Stepwise edits to a minibinder against a Bradyrhizobium 4Fe-4S dicluster domain-containing protein

Target sequence: MNESCPEQVATVSSASACVERHGVVCRRCVEACEHSAIRILAREKLGAVIDAAACTGCGDCIPVCPVEAIALAPRDRIALVSELANLVVHNG

Starting binder sequence: QQQQQIIKQIQIIQQQKYQQAYFAKQFLKQINKQGGNKGGKEKIIKKFNKSQRKLDKKLNKKEKQYKKQAAKQGLKKKVKAVKKKVKKQFQQQ

The two are predicted to dock like this:
């Protein structure tokens, strides 16, 4: 039983799909997370943002998202994918 | 009897929370379909958001009330089970 270090974390795989990013109140993922790992950054127009350190990988936020913008991903892979996405955007 | 009613009310509240998320999705779709002036859209969005926040507060308050009653009756595990059941039901839609 290895419960002290989650292997997977929730990530916003389709941030542009998040209803909150478009100015419509939803909050279902925030309300579903019992670890308070999710915030809405509406002022920054980022929508739902997940704190990987607080996330346990339970996946409770995934089915409540009406636009399926949230998925589980391996913790190690999230950092790498973010770095690659930033490089592509900045180099293009 | 009384225990079953408490669990049923919690189930209904969870179902309503999922429906609230569905309404937000449909509302965004409707707003995006409409062309027209931004001022009109923003006023309608503001009104919808106010209604959503009000409903969210009402549902959270009722859920807290029934969860307290469930705790007094020793039903914490049953509450967790019914929340899981509702979550699974909406995953299958």
């Amino acid at each position: 039983m290895n419960e002290s270090c989650p292997e997977q974390v929730a990530t916003v795989s389709s941030a542009s799909a998040c209803v909150e990013r478009h100015g419509v109140v939803c909050r279902r993922c925030v309300e579903a997370c019992e670890h308070s790992a999710i915030r809405i950054l509406a002022r920054e127009k980022l929508g739902a943002v997940i704190d990987a350190a607080a996330c346990t990988g339970c996946g409770d936020c995934i089915p409540v998202c009406p636009v399926e913008a949230i998925a589980l991903a391996p913790r190690d892979r999230i950092a790498l994918v973010s770095e690659l996405a930033n490089l592509v955007v900045h180099n293009g | 009897q009384q225990q079953q009613q408490i669990i049923k009310q919690i189930q209904i509240i969870q179902q309503q929370k999922y429906q609230q998320a569905y309404f937000a999705k449909q509302f965004l779709k409707q707003i995006n379909k409409q062309g027209g002036n931004k001022g009109g859209k923003e006023k309608i969005i503001k009104k919808f958001n106010k209604s959503q926040r009000k409903l969210d507060k009402k549902l959270n308050k009722k859920e807290k009330q029934y969860k307290k009653q469930a705790a007094k009756q020793g039903l914490k595990k049953k509450v967790k089970a019914v929340k899981k059941k509702v979550k699974k039901q909406f995953q299958q839609q």

All structures and binding effects here are computed rather than measured, and experiments could give different answers.

The first step combines N49I and D56A on the binder's second helix. N49 hydrogen-bonds to the backbone of target G23 and V25 and rests against V24 and V25, while D56 forms a salt bridge with target R28 and lies near the like-charged E31. Computed binding goes down, and the starting design is kept. The variant has no reliable placement on the target. Isoleucine cannot replace the amide's hydrogen bonds, which may matter, but the two edits cannot be separated.

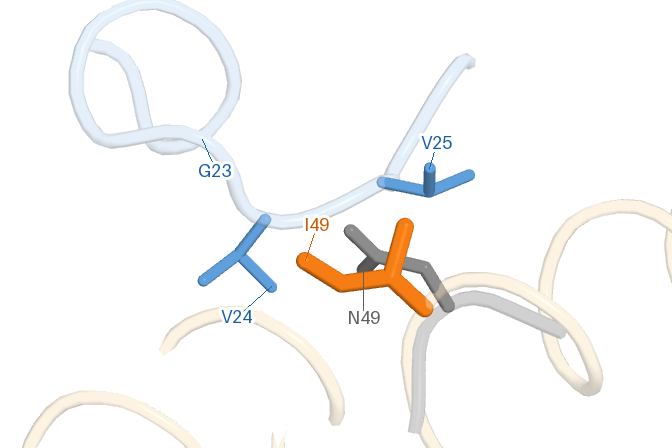
N49I overlaid on the earlier pose near target G23, V24 and V25, with the old side chain gray, the new one orange and target residues blue. Each close-up shows one of several predicted models, with close polar atoms joined by dashes; the text goes by what most predictions agree on, which may be fewer bonds.

Next, Q52Y replaces a binder glutamine that lies against target V25. It ranks worse than the starting design and is dropped. No dependable pose emerges, perhaps because a rigid ring fits less easily against this loop than a flexible glutamine.

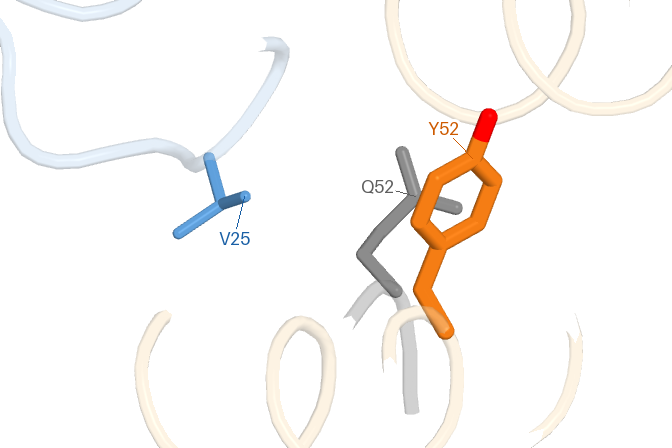
Q52Y overlaid on the earlier pose beside target V25.

On the binder's third helix, K87A removes a lysine that makes a salt bridge with target D60 and contacts P63. The edit is predicted to be advantageous and is carried forward. A87 still meets P63, although the salt bridge is gone and binder A24 loses its contact with target C26. The contacts do not explain the gain, though alanine's preference for helices may contribute.

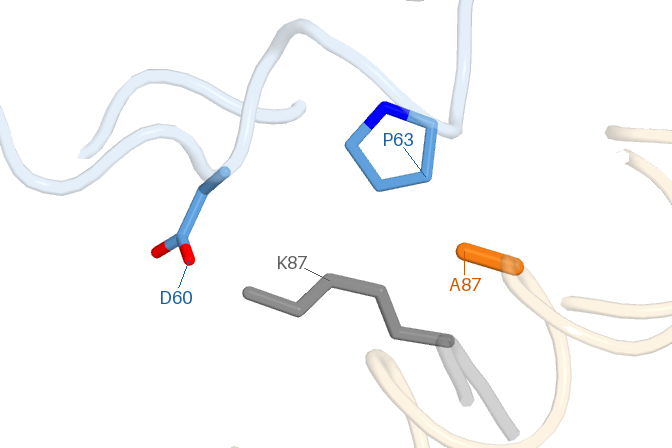
K87A with target D60 and P63.

A24Y enlarges a first-helix alanine that now only grazes target V19, V24 and V25. The variant comes out far behind in the prediction and is discarded. Its position on the target is uncertain. The light contact of alanine may reflect a tight space rather than room waiting to be filled.

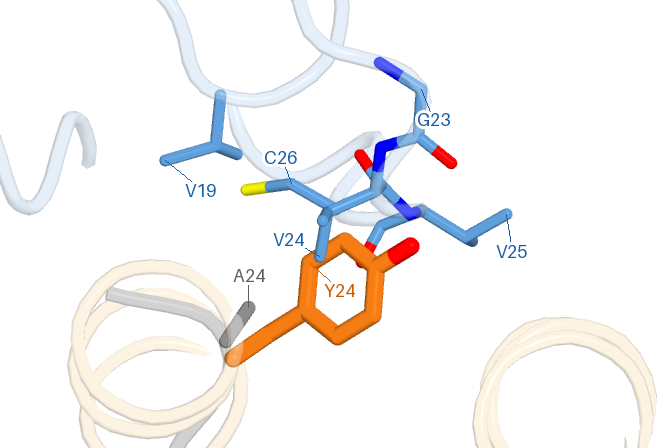
A24Y overlaid on the earlier pose among target V19 and G23 to C26.

The next step pairs I45L with N60D. Binder I45 brushes target G23, and binder N60 hydrogen-bonds to target E31. The pair ranks worse and is not retained. The binder adopts a different pose, with L45 against target V24 and binder D60 lacking a lasting partner. Repulsion between the new carboxylate and E31 is a plausible cause, although I45L may share responsibility.

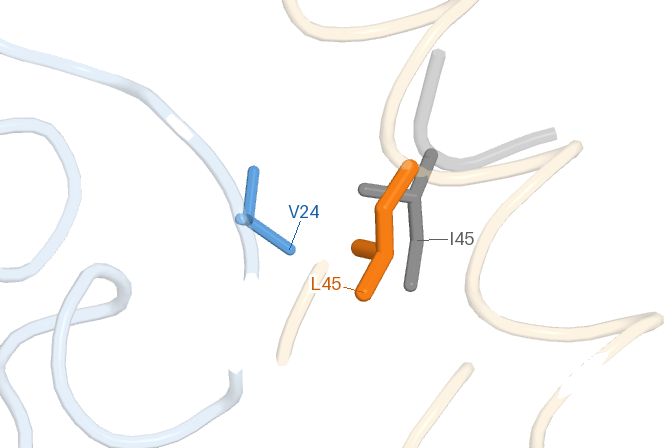
I45L near target V24, with the old binder overlaid on the new pose.

Y18F and L28N alter the binder's first helix, where Y18 contacts target V64 and L28 nestles among target V19, H22 and V24. Computed binding goes down sharply, so neither edit stays. The model cannot place this variant with confidence. A shorter, polar asparagine probably suits the largely nonpolar patch poorly, but loss of the tyrosine hydroxyl is not tested separately.

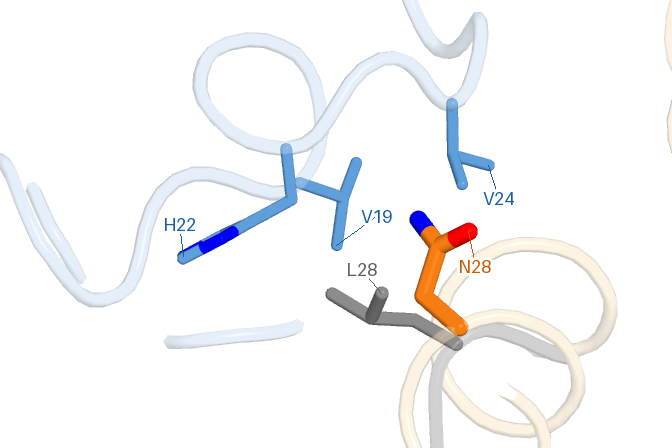
L28N overlaid on the earlier pose with target V19, H22 and V24.

Y22H and K25I follow. Binder Y22 only skims target P66, whereas K25 hydrogen-bonds to the P66 backbone and lies along P66 and V67. Together they are predicted to be very damaging, and both are set aside. No trustworthy pose results. Isoleucine lacks lysine's reach and its hydrogen-bonding amine, which could account for the loss, though histidine may also contribute.

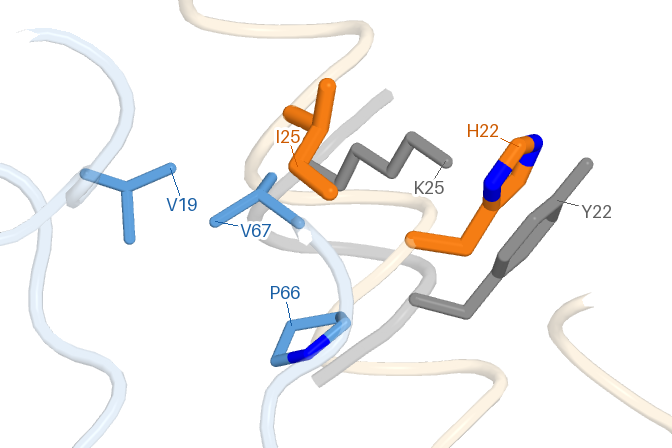
K25I and Y22H with target V19, P66 and V67.

R53K exchanges one positive residue for another where the binder's arginine leans on target V25. Against the best design so far, still the K87A variant, it ranks far worse and is dropped. The binding arrangement becomes uncertain. Since the charge is unchanged, the length or broad, flat end of arginine seems to matter.

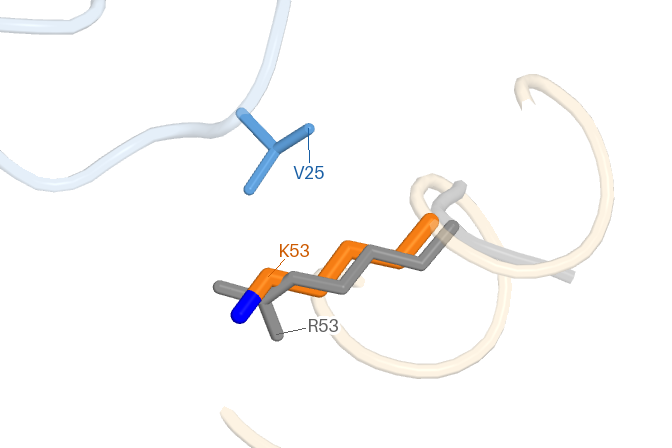
R53K overlaid on the earlier pose beside target V25.

K80R makes the reverse exchange at a third-helix lysine in faint contact with target E34. The edit is predicted to be tolerated, with essentially no change, and is not adopted. R80 forms salt bridges with target E34 and D60. Exposed ion pairs may gain little once the cost of displacing water is paid.

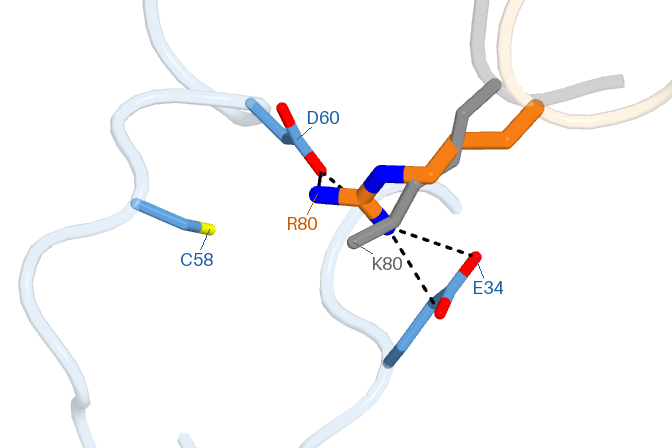
K80R with target E34, C58 and D60.

A21W is then combined with N49L. Binder A21 sits against target R28 and P66, and N49 holds the backbone of target G23 and V25. The pair comes out far behind in the prediction and is discarded. No convincing complex is found. Tryptophan may crowd its neighbors, and leucine cannot make the amide's hydrogen bonds, so either edit could be responsible.

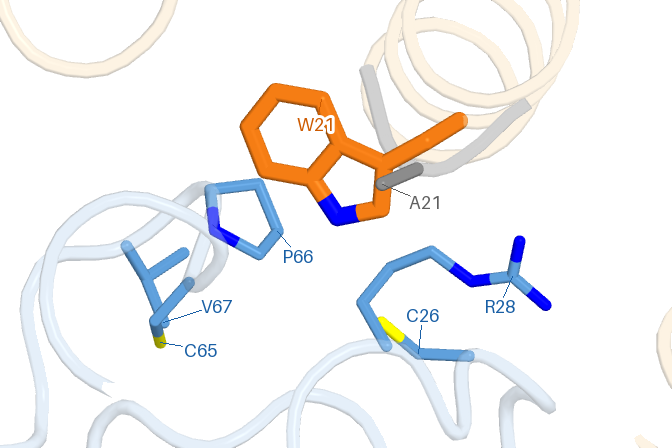
A21W overlaid on the earlier pose with target C26, R28 and C65 to V67.

Y22L and A24M change two lightly engaged binder residues, Y22 beside target P66 and A24 beside target V19, V24 and V25. Computed binding goes down steeply, and the best design so far stands. The variant's pose is unresolved. Crowding by methionine would agree with the A24Y result, although the effect of leucine is unknown.

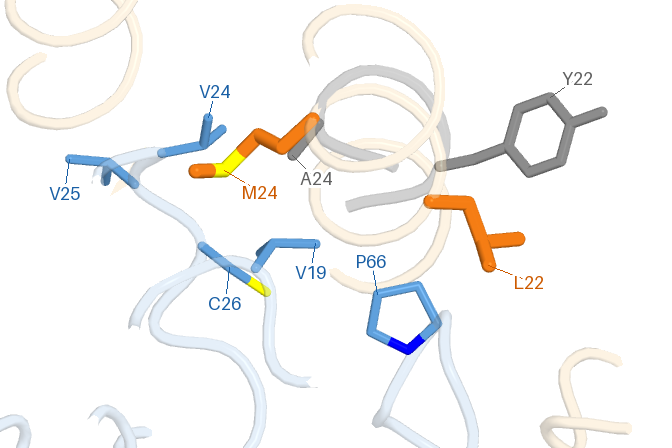
A24M and Y22L overlaid on the earlier pose with target V19, V24 to C26 and P66.

Y22I, made alone, replaces the binder tyrosine at the fringe of target P66. It ranks better and joins K87A in the best design so far. I22 meets P66 just as lightly, so the contacts leave the gain unexplained. The ring is evidently dispensable, suggesting that the partner edits may have driven the earlier losses with Y22H and Y22L.

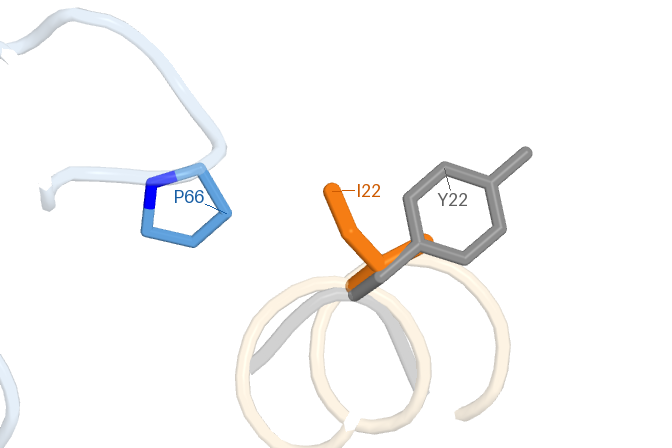
Y22I beside target P66.

A24S adds a hydroxyl to the binder alanine bordering target V19, V24 and V25. The edit is predicted to be strongly damaging and is left out. The model settles on no reliable pose. Serine is hardly larger than alanine but is polar and less favorable in helices, so this position appears to need a side chain both small and nonpolar.

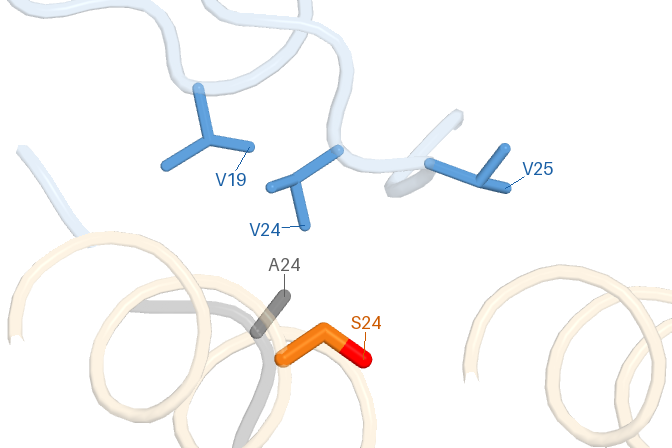
A24S overlaid on the earlier pose with target V19, V24 and V25.

D56I and K57R come next. Binder D56 pairs with target R28 while lying near the negative E31, and K57 has no persistent target contact. Computed binding goes up, and both edits are kept. I56 rests against target R27, while R57 remains unengaged. Binder Y18 gains contact with target P63, and Q20 gains a hydrogen bond to the target's C26 backbone. Binder K17 loses a salt bridge with target E31 and approaches the like-charged R28. Nonpolar contact and relief of repulsion from E31 may outweigh the lost ion pairs, though neither edit is isolated. The result also points toward N49I as the likelier problem in the first step.

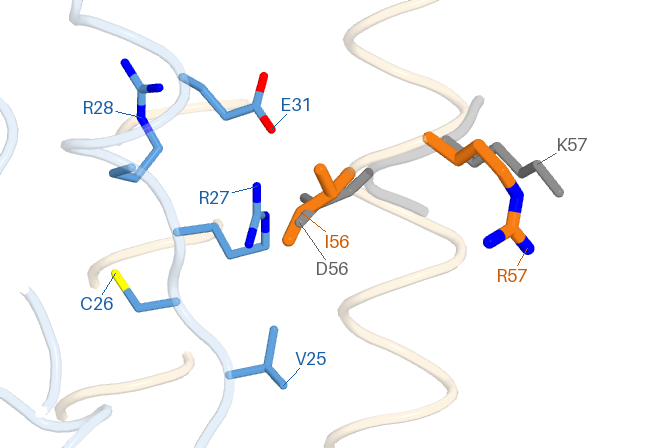
D56I and K57R with target V25 to R28 and E31.

A21Y puts a ring in place of the binder alanine lying against target R28 and P66. It ranks far worse than the best design so far and is dropped. The variant cannot be confidently positioned. Made alone, this edit supports the idea that the site has little room, as A21W suggested.

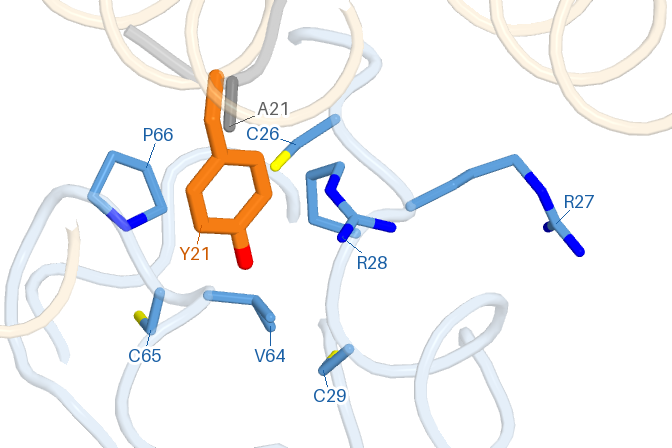
A21Y overlaid on the earlier pose with target C26 to C29 and V64 to P66.

Y18Q is paired with N32Q. Binder Y18 lies against target P63 and V64, while N32 makes no consistent contact. The variant comes out ahead in the prediction, and both edits are retained. Q18 hydrogen-bonds to target R28 and the V64 backbone while still contacting V64, and Q32 grazes target H22. Hydrogen bonds from the binder's K17 backbone to target R28 and from binder Q52 to the target's V25 backbone disappear. The new bonds of Q18 are a plausible source of the gain, but Q32 may contribute.

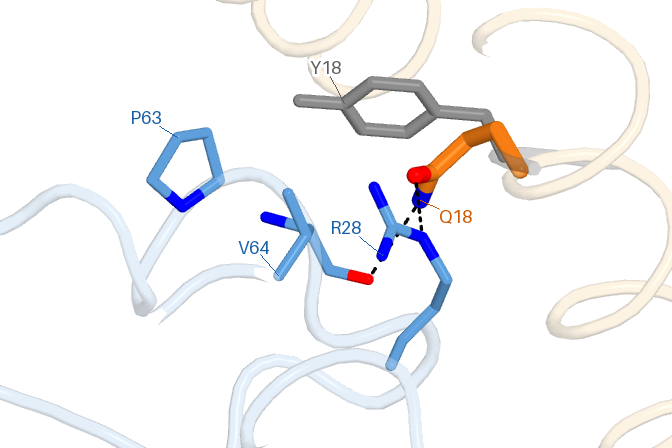
Y18Q with target R28, P63 and V64.

Q32Y and K80Y introduce tyrosines where binder Q32 brushes target H22 and K80 now has no regular partner. Computed binding goes down markedly, and neither is kept. No credible pose remains. The rings might crowd the interface edges or disturb the binder's fold, but the sparse contacts do not settle this.

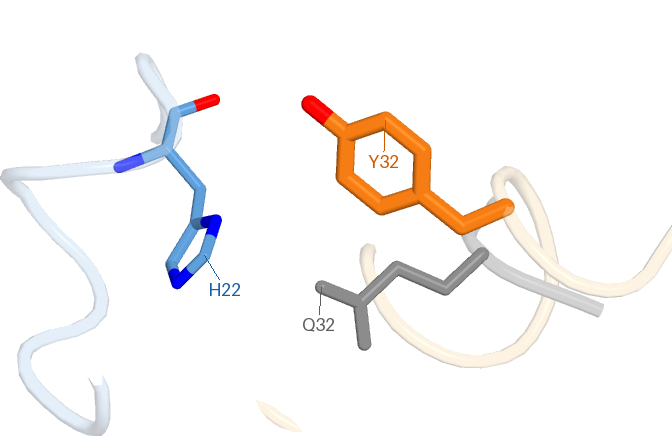
Q32Y overlaid on the earlier pose beside target H22.

The best design overall carries Y18Q, Y22I, N32Q, D56I, K57R and K87A. It ranks far better than the start, with a confidently predicted interface.

Final binder sequence: QQQQQIIKQIQIIQQQKQQQAIFAKQFLKQIQKQGGNKGGKEKIIKKFNKSQRKLIRKLNKKEKQYKKQAAKQGLKKKVKAVKKKVAKQFQQQ

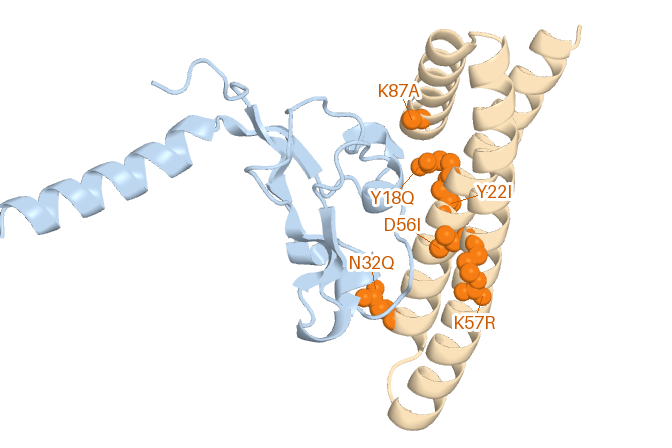
The final complex, with the target pale blue, the binder pale orange and side chains that differ from the start as orange spheres.

Against this target, the predictions favor a close fit to the loops around V24 to R27 and P66. On the binder's first helix, that means alanine at 21 and 24 and isoleucine over tyrosine at 22. Nonpolar F27 and L28 cover target V24, while Q18, Q20 and K25 hydrogen-bond to the target backbone. On the second helix, the favored designs keep N49 bonded to the backbone of target G23 and V25, Q52 and R53 against V25, I56 against target R27, and a neutral N60 facing target E31. On the third, alanine at 87 beside target P63 is preferred to lysine.

The predictions disfavor rings at binder positions 21, 24 and 52, serine at 24 and lysine at 53. Paired edits argue more tentatively against a polar residue at 28, purely nonpolar residues at 25 or 49, and an acid at 60. Extra salt bridges bring no computed benefit at 80, and those at 56 and 87 can be given up.